Target, a ClpX-type ZB domain-containing protein from Victivallales: MEKRICEACHTATEDTFLTVGERENVCLECATKMANEAKAENRELEITDENGDAWFLCTWCEELFPESELRKEADLGHLCDRCIAAIHSRGERLSLEY

Starting antibody Fv, numbered sequentially along each chain (residues marked HC or LC belong to its heavy or light chain, all others to the target): VH: EVQLVESGGGLVQPDGSLRLSCAVSGYTYNRFLYYNWIRQAPGKGLEWVASVNLEGDTQYNPSVKGRITISRDDSKNTFYLQMNSLRAEDTAVYYCARMDRLGLSDSFDVWGQGTLVTVSS VL: DIQLTQSPSSLSASVGDRVTITCRASQSILLGWRNFLNWYQQKPGKAPKLLIYAASRLQSGVPSRFSGSGSGTDFTLTISSLQPEDFATYYCQQDEDYPLTFGQGTKVEIK

Here is the predicted structure of the unmutated complex.
């Protein structure tokens, strides 16, 4: 993949690029930082990819994923597959939406 | 703000029994919250004793199994530690601590100030 | 059962010193992305206070001079510039599997 320049940190990377609120062309690392800052401040922040698909933080690992790679848990919100597997291996029960 | 307050400590004779209480205030329901008893003998380290979640699932340190029971009272936001057949080695400060096993910290993030249990004649 | 061994058991240091405490688990406590290793500070007569969770994540309100590192079985707590209020006993703790266990503690004393 060709490198692109992040409009937030001005670093060239081959990573996924996201629109964070009104800021376009934000690299995944910067978008993750912005998402966690918004969460800590209890602010809503819309994050979308170039296809218009929504991205959310996994509640447990705090990394960004497209909605299609997340499951919703009744009390925890969005969880990624790796975190779901780890939680199940610890013997906890989850109420996941299909 | 969540607060935990222990009570029920004191002096007890060997082979005696004692019930400790942990009152929880600022409580918000989360089925992944575990309430724990952790003890510390004088001059010694920390030892996890038992835990219970809001669904009644319990876990015990093998060192105390059979003598100690953790429970909760749904109506009072209170967790209990029933200790029977007490020994000198049970002398410790007993802390109540909360763990959110699936929250951000997954750690003992809230502690009470402890209650002293002394087993002596 | 997962045993945690801290090293050293005690140390003497001066204000401004860099302090390093290690914790070794008897088996890996890495599951998925997460290391189930926490660090606590305890001052005499007080309840423990959480410093670090998930091996390296700083708890809210804890000074940035505290940091955690390591993965799997070997973990380190570092205080980059020791302050007068940092003289305390430090414990590592794992919550990967029951029974939940603590290290034996490391007492940090003023030199």
């Amino acid at each position: 993949m060709e490198k692109r320049i992040c409009e937030a940190c001005h670093t060239a990377t081959e990573d996924t690029f996201l629109t964070v609120g009104e800021r376009e062309n934000v690299c995944l690392e910067c978008a993750t930082k912005m998402a966690n800052e918004a969460k800590a401040e209890n602010r809503e922040l819309e994050i979308t990819d170039e296809n218009g698909d929504a991205w959310f933080l996994c509640t447990w690992c705090e990394e960004l994923f497209p909605e299609s790679e997340l499951r919703k848990e009744a009390d925890l919100g969005h969880l990624c597959d790796r975190c779901i597997a780890a939680i199940h291996s610890r013997g906890e029960r989850l109420s996941l939406e299909y | 703000e969540v607060q935990l307050v222990e009570s029920g400590g004191g002096l007890v004779q060997p082979d005696g029994s004692l019930r400790l209480s942990c009152a929880v205030s600022g409580y918000t329901y989360n089925r992944f919250l575990y309430y724990n008893w952790i003890r510390q003998a004088p001059g010694k380290g920390l030892e996890w004793v038992a835990s219970v979640n809001l669904e009644g699932d319990t876990q015990y340190n093998p060192s105390v199994k059979g003598r100690i029971t953790i429970s909760r009272d749904d109506s009072k936001n209170t967790f209990y530690l029933q200790m029977n057949s007490l020994r000198a080695e049970d002398t410790a400060v007993y802390y109540c601590a909360r763990m959110d096993r699936l929250g951000l910290s997954d750690s003992f993030d809230v502690w009470g100030q402890g209650t002293l249990v002394t087993v002596s004649s | 059962d997962i045993q945690l061994t801290q090293s050293p058991s005690s140390l003497s240091a001066s204000v401004g010193d860099r302090v390093t405490i290690t914790c070794r688990a008897s088996q890996s406590i890495l599951l998925g992305w997460r290391n189930f290793l926490n660090w606590y500070q305890q001052k005499p007569g007080k309840a423990p206070k959480l410093l670090i969770y998930a091996a390296s994540r700083l708890q809210s309100g804890v000074p940035s001079r505290f940091s955690g590192s390591g993965s799997g079985t070997d973990f380190t707590l570092t205080i980059s510039s020791l302050q007068p209020e940092d003289f305390a006993t430090y414990y590592c703790q794992q919550d990967e599997d029951y029974p939940l266990t603590f290290g034996q503690g490391t007492k940090v004393e003023i030199k």

Every structure and effect on binding described here comes from computation, not experiment.

## Round 1

The starting design has no reliable pose, so no contacts can be assigned. What does HC R101Y + LC W33R + LC D97N, in CDR-H3, L1 and L3, do?

Result: The modelled interaction gets much stronger, and this becomes the baseline. HC Tyr101 lies against Trp60 and Arg90, hydrogen-bonding to the latter. LC Arg33 forms a salt bridge with Glu29, rests on Thr32 and Glu63, and makes a backbone hydrogen bond with Cys61. LC Asn97 only grazes Ser89 and Arg90. Removing a positive charge near Arg90 and adding one near the glutamates plausibly helps, though no replacement is tested alone.

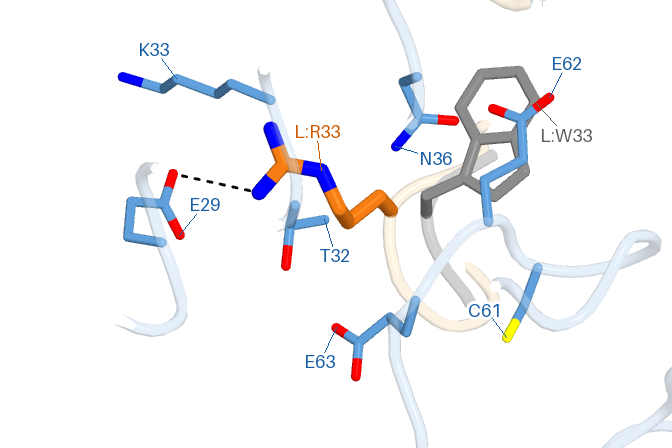
LC W33R near Glu29, Cys61 and Glu63, with the old binder overlaid on the new pose (old side chain gray, new orange, target blue). The close-ups each come from a single predicted structure, whose polar contacts are dashed; the text follows the consensus of the predictions, so the two can differ.

## Round 2

HC Leu102 in CDR-H3 rests on Asp75 and Leu76, while LC Tyr98 in CDR-L3 lies against Arg90 and hydrogen-bonds to Glu92. How does HC L102F + LC Y98R fare?

Result: The pair is predicted to impair binding. HC Phe102 sits against Trp60, Ile87 and Glu92 instead, and LC Arg98 hardly reaches Glu92. HC Tyr101 leaves Trp60, and HC Phe32 leaves Glu73 and Asp75, suggesting that the new ring may displace its neighbours.

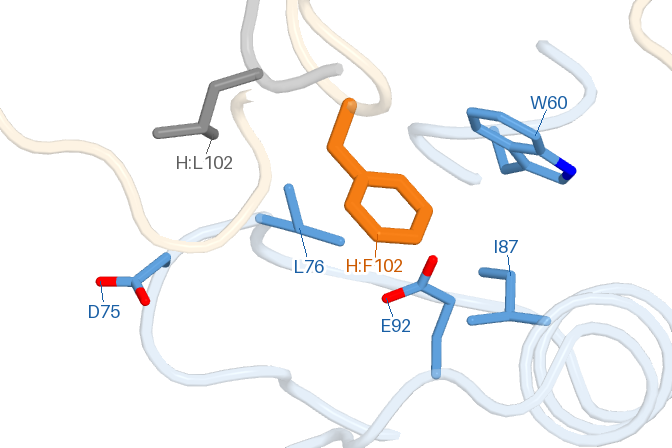
HC L102F among Trp60, Asp75, Leu76, Ile87 and Glu92.

## Round 3

HC Phe32 in CDR-H1 covers Glu73, Asp75 and Leu76, LC Arg33 pairs with Glu29, and LC Asp95 in CDR-L3 has a backbone hydrogen bond to Arg90. What follows from HC F32L + LC R33G + LC D95N?

Result: Predicted binding falls sharply, leaving no reliable pose. Glycine cannot keep the salt bridge and may loosen the loop, one possible cause.

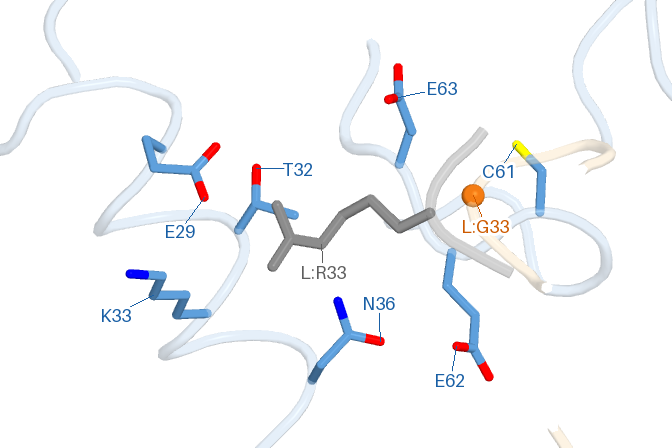
Overlay of LC R33G near Glu29, Thr32 and Glu63.

## Round 4

HC Phe32 touches Glu73, Asp75 and Leu76, and LC Gly32 in CDR-L1 skims Cys61, Glu63 and Arg82. What is the effect of HC F32R + LC G32Q?

Result: The combination is predicted to be highly damaging, and the pose becomes uncertain. Arginine should suit an acidic patch, so the trouble may be glutamine crowding a site that held no side chain.

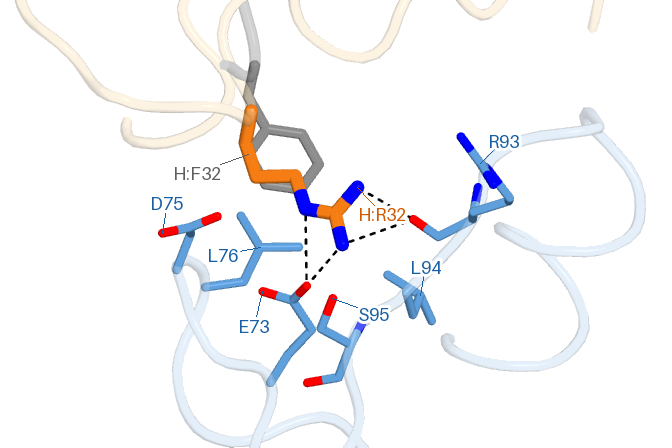
HC F32R beside Glu73, Asp75 and Leu76.

## Round 5

HC Tyr34 in CDR-H1 hydrogen-bonds to Glu92, and HC Tyr101 to Arg90. HC Leu104 in CDR-H3 brushes Lys39, and LC Leu31 in CDR-L1 rests on Arg82 and Cys83. Where does HC Y34N + HC Y101F + HC L104A + LC L31G lead?

Result: The modelled interaction gets far weaker, with no dependable placement. Every side chain shrinks, so lost hydroxyls and lost nonpolar surface may both contribute.

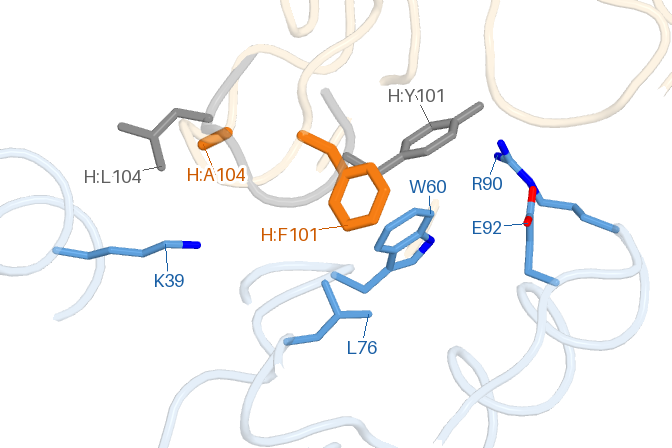
Overlay of HC Y101F + HC L104A near Lys39, Trp60 and Arg90.

## Round 6

HC Phe32 lies over Glu73, Asp75 and Leu76, and LC Tyr98 engages Arg90 and Glu92. What happens with HC F32H + LC Y98Q?

Result: These replacements are predicted to impair binding. HC His32 hydrogen-bonds to Glu73 and LC Gln98 to the Arg90 backbone. However, HC Tyr34 and LC residue 98 lose their bonds to Glu92, HC Tyr101 loses its bond to Arg90, and HC Leu102 leaves Asp75. The losses apparently outweigh the gains.

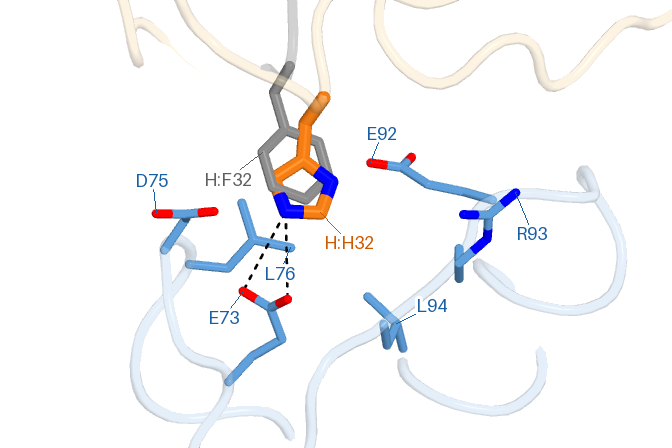
HC F32H beside Glu73, Asp75 and Leu76.

## Round 7

HC Leu104 lightly touches Lys39, LC Glu96 in CDR-L3 grazes Arg90, and LC Tyr98 bonds to Glu92. How does HC L104F + LC E96G + LC Y98R compare with the baseline?

Result: A large loss of binding is predicted, and no pose is trustworthy. As in round 2, arginine at LC 98 may be poorly suited to a site beside the positive Arg90.

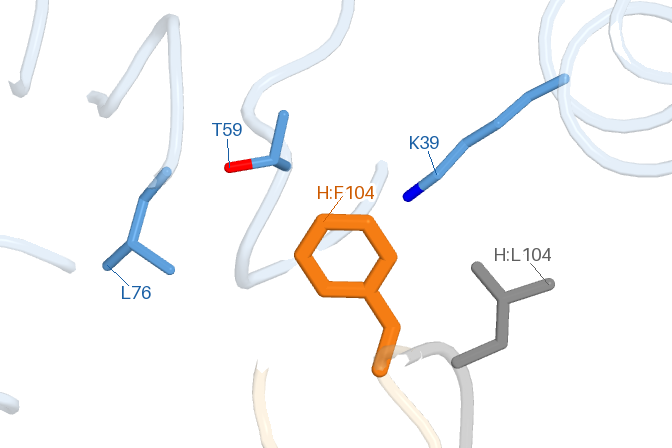
Overlay of HC L104F near Lys39, Thr59 and Leu76.

## Round 8

HC Phe32 covers the Asp75 patch, LC Arg33 pairs with Glu29, LC Asp95 contacts Arg90, and LC Tyr98 bonds to Glu92. What comes of HC F32Y + LC R33I + LC D95Y + LC Y98T?

Result: The set is predicted to be severely damaging, with no settled pose. Isoleucine cannot form the salt bridge, and threonine is probably too short to reach Glu92.

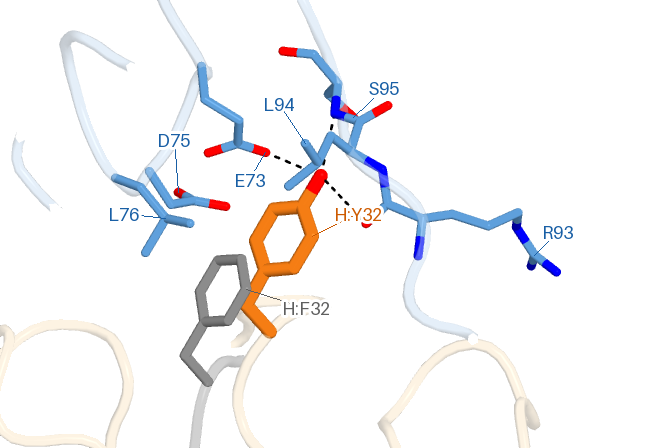
HC F32Y near Glu73, Asp75 and Leu76.

## Round 9

HC Phe32 meets Glu73, Asp75 and Leu76, and HC Asp106 in CDR-H3 skims Trp60. LC Arg34 in CDR-L1 lies on Cys61, bonded backbone to backbone. What does HC F32I + HC D106N + LC R34Q do?

Result: The modelled interaction weakens greatly and the placement becomes unreliable. The earlier contacts offer no clear explanation, since glutamine could keep the backbone bond.

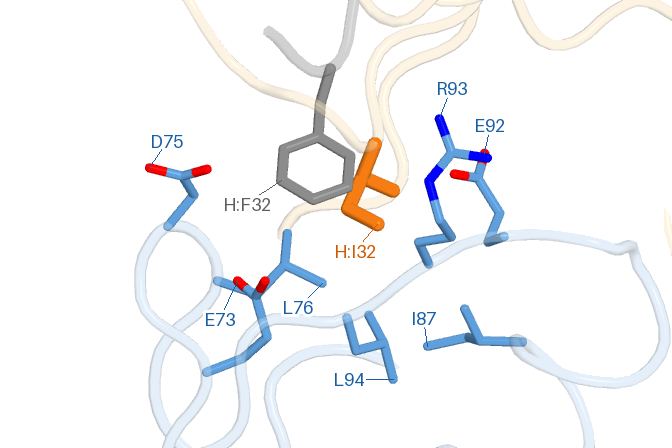
HC F32I near Glu73, Asp75 and Leu76.

## Round 10

HC Tyr101 lies against Trp60 and Arg90, LC Gly32 skims Cys61, Glu63 and Arg82, and LC Arg34 bonds to Cys61. How does HC Y101D + LC G32K + LC R34I fare?

Result: The replacements are predicted to impair binding heavily, and no clear pose emerges. Aspartate could attract Arg90 but offers Trp60 no ring, while lysine may crowd the glycine site.

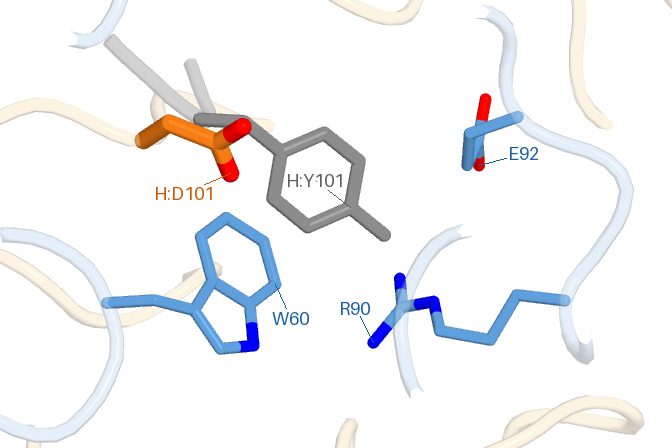
Overlay of HC Y101D near Trp60, Arg90 and Glu92.

## Round 11

HC Asp57 in CDR-H2 forms a salt bridge with Arg93. HC Leu102 rests on Asp75 and Leu76, LC Leu31 on Arg82 and Cys83, and LC Tyr98 bonds to Glu92. What follows from HC D57T + HC L102V + LC L31V + LC Y98F?

Result: Computed binding drops steeply, without a reliable pose. Losing a charge, a hydroxyl and the reach of both leucines probably adds up.

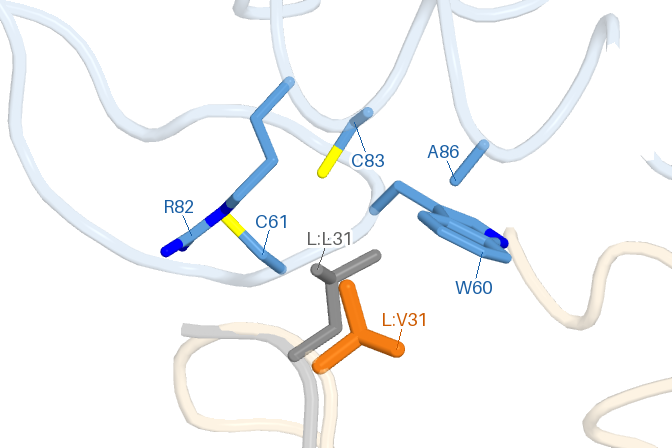
LC L31V near Arg82, Cys83 and Ala86.

## Round 12

HC Phe32 covers Glu73, Asp75 and Leu76. HC Leu104, HC Asp106 and LC Glu96 only brush Lys39, Trp60 and Arg90, respectively. What is the effect of HC F32R + HC L104Q + HC D106H + LC E96Y?

Result: The set is predicted to be advantageous and becomes the baseline. HC Arg32 forms salt bridges with Glu73 and Asp75, touches Leu76 and bonds to the Arg93 backbone. HC Gln104 hydrogen-bonds to Lys39, HC His106 lies against Trp60, and LC Tyr96 makes a backbone hydrogen bond to Arg90. LC Arg34 gains a salt bridge with Glu62, although HC Tyr34 loses its bond to Glu92.

Better charge matching and firmer contacts at marginal positions probably contribute together. HC F32R also appeared in round 4, which casts suspicion on its partner there, LC G32Q.

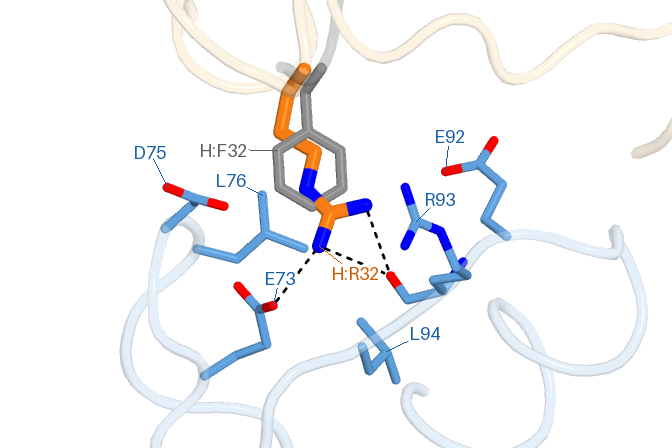
HC F32R with Glu73, Asp75, Leu76 and Arg93.

## Round 13

HC Tyr101 bonds to Arg90, HC Leu102 rests on Asp75 and Leu76, and LC Arg33 pairs with Glu29. LC Phe36 in CDR-L1 lies against Trp60. What happens with HC Y101W + HC L102R + LC R33L + LC F36H?

Result: The modelled interaction gets much weaker. HC Trp101 touches Trp60 and Arg90 without the hydrogen bond, HC Arg102 keeps only Asp75, and LC His36 scarcely meets Trp60. LC Leu33 retains the Cys61 backbone bond but no salt bridge, and LC Tyr96 loses its bond to Arg90. These scattered losses likely compound.

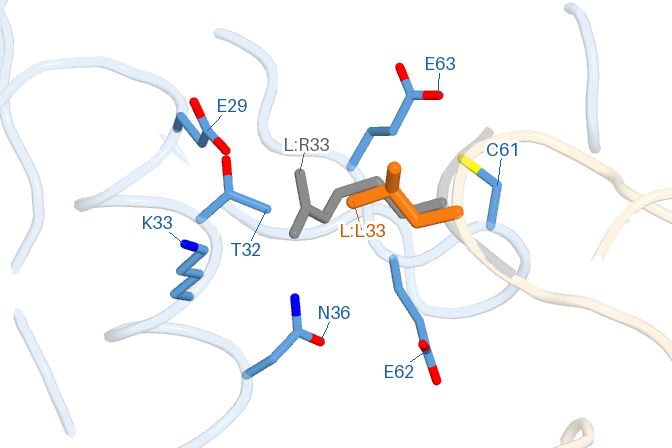
LC R33L near Glu29, Cys61 and Glu63.

## Round 14

HC Tyr35 in CDR-H1 has no lasting target contact, and LC Asp95 has a backbone hydrogen bond to Arg90. Where does HC Y35M + LC D95N lead?

Result: The pair is predicted to improve binding and is carried forward. LC Asn95 keeps the backbone bond and adds further hydrogen bonding to Arg90, while HC Met35 makes no steady contact. HC Glu55 gains a backbone bond to Arg93 and HC Gln104 reaches Thr59, though HC Leu102 leaves Leu76 and LC Arg34 nears the like-charged Lys39.

The amide may fit Arg90 better, but an indirect effect of methionine is also possible. LC D95N was part of round 3 too, so its companions may have caused that loss.

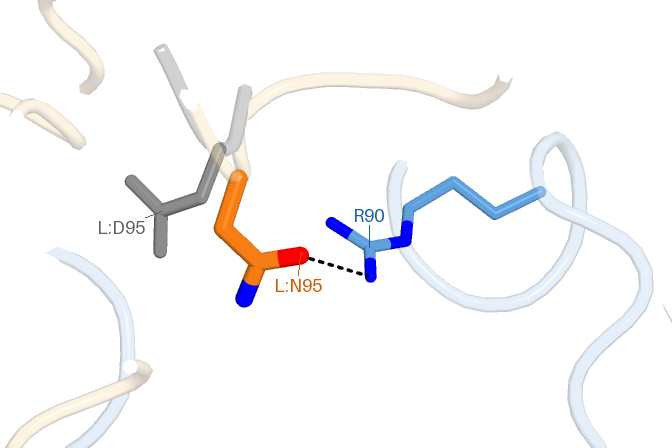
LC D95N beside Arg90.

## Round 15

HC Arg31 in CDR-H1 pairs with Glu73 and Asp75. HC Tyr34, again bonded to Glu92, joins HC Tyr101 and HC Gln104, which hydrogen-bond to Arg90 and Lys39. How does HC R31L + HC Y34P + HC Y101F + HC Q104I fare?

Result: It is predicted to be very damaging. HC Leu31 and HC Pro34 make no lasting contact. HC Phe101 rests on Trp60 and Leu76, and HC Ile104 on Lys39, without hydrogen bonds. LC Arg34 also loses a bond to the Trp60 backbone. Nonpolar contact seems a poor substitute for polar pairing here.

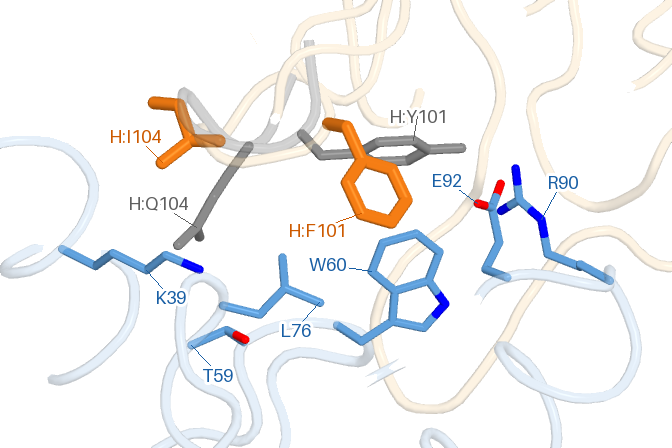
HC Y101F + HC Q104I near Lys39, Trp60, Leu76 and Arg90.

## Round 16

HC Glu55 in CDR-H2 holds Arg93 by a salt bridge and a backbone bond, and LC Asn95 hydrogen-bonds to Arg90. What does HC E55D + LC N95Y do?

Result: The modelled interaction gets weaker. HC Asp55 keeps only the backbone bond, probably being too short for the salt bridge. LC Tyr95 touches Trp60 and bonds to Arg90, and HC Tyr101 gains a bond to Glu92. Yet LC residues 95 and 96 lose their backbone bonds to Arg90, and HC Gln104 its bond to Lys39, perhaps because the ring shifts the fit.

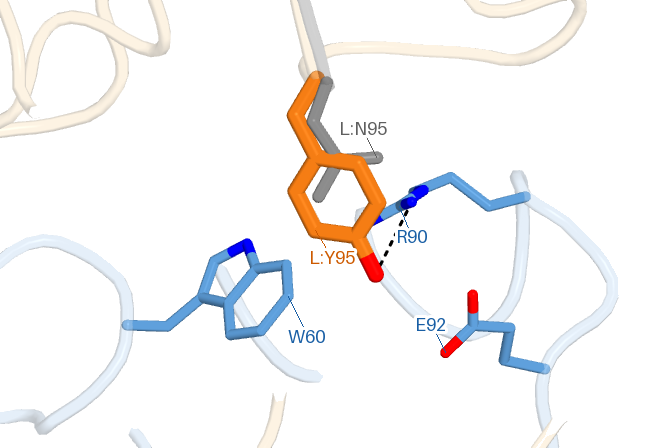
LC N95Y among Trp60, Arg90 and Glu92.

## Round 17

LC Leu31 rests on Arg82 and Cys83, LC Gly32 skims Cys61, Glu63 and Arg82, and LC Arg33 pairs with Glu29. What comes of LC L31F + LC G32H + LC R33Y?

Result: Predicted binding is far poorer, with no reliable pose. Consecutive rings may overfill this stretch of CDR-L1, which also loses its charge for Glu29.

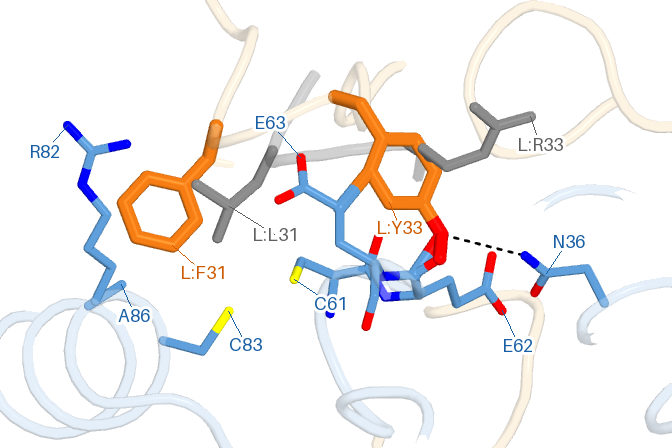
LC R33Y + LC L31F near Cys61, Glu63, Arg82 and Cys83.

## What the predictions favor

The best design combines the replacements from rounds 1, 12 and 14, and is predicted to bind far better than the start, in a well-defined pose: VH: EVQLVESGGGLVQPDGSLRLSCAVSGYTYNRRLYMNWIRQAPGKGLEWVASVNLEGDTQYNPSVKGRITISRDDSKNTFYLQMNSLRAEDTAVYYCARMDYLGQSHSFDVWGQGTLVTVSS VL: DIQLTQSPSSLSASVGDRVTITCRASQSILLGRRNFLNWYQQKPGKAPKLLIYAASRLQSGVPSRFSGSGSGTDFTLTISSLQPEDFATYYCQQNYNYPLTFGQGTKVEIK

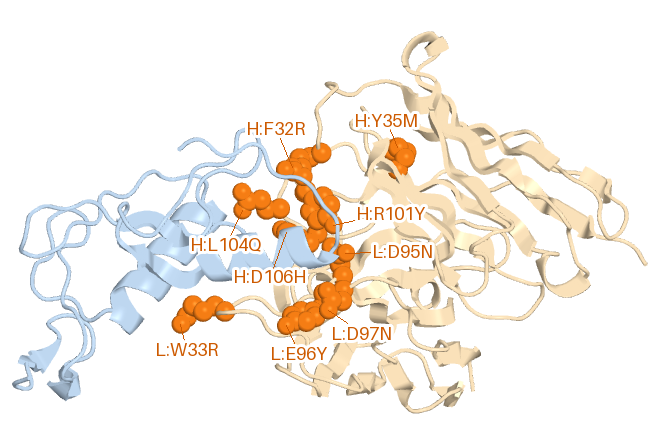
The final complex, with the target pale blue, the binder pale orange and side chains that differ from the start as orange spheres.

The predictions favor positive charge facing the target's acidic patches: HC Arg31 and HC Arg32 at Glu73 and Asp75, LC Arg33 at Glu29, and LC Arg34 and LC Arg57 at Glu62. Arg93 suits the acidic HC Glu55 and HC Asp57.

Around Arg90 and Glu92, they favor neutral hydrogen-bonding residues: HC Tyr34, HC Tyr101, LC Asn95 and LC Tyr98. Trp60 takes the rings of HC Tyr101, HC His106 and LC Phe36. Lys39 suits the amide of HC Gln104, while HC Leu102 and LC Leu31 supply nonpolar contact at Asp75 and at Arg82 and Cys83.

Since replacements always come in groups, single-position lessons remain inferences. The predictions argue against removing the charge of LC Arg33 or LC Arg34, enlarging LC Gly32, replacing HC Tyr101 or LC Tyr98, and trading salt bridges or hydrogen bonds for nonpolar bulk.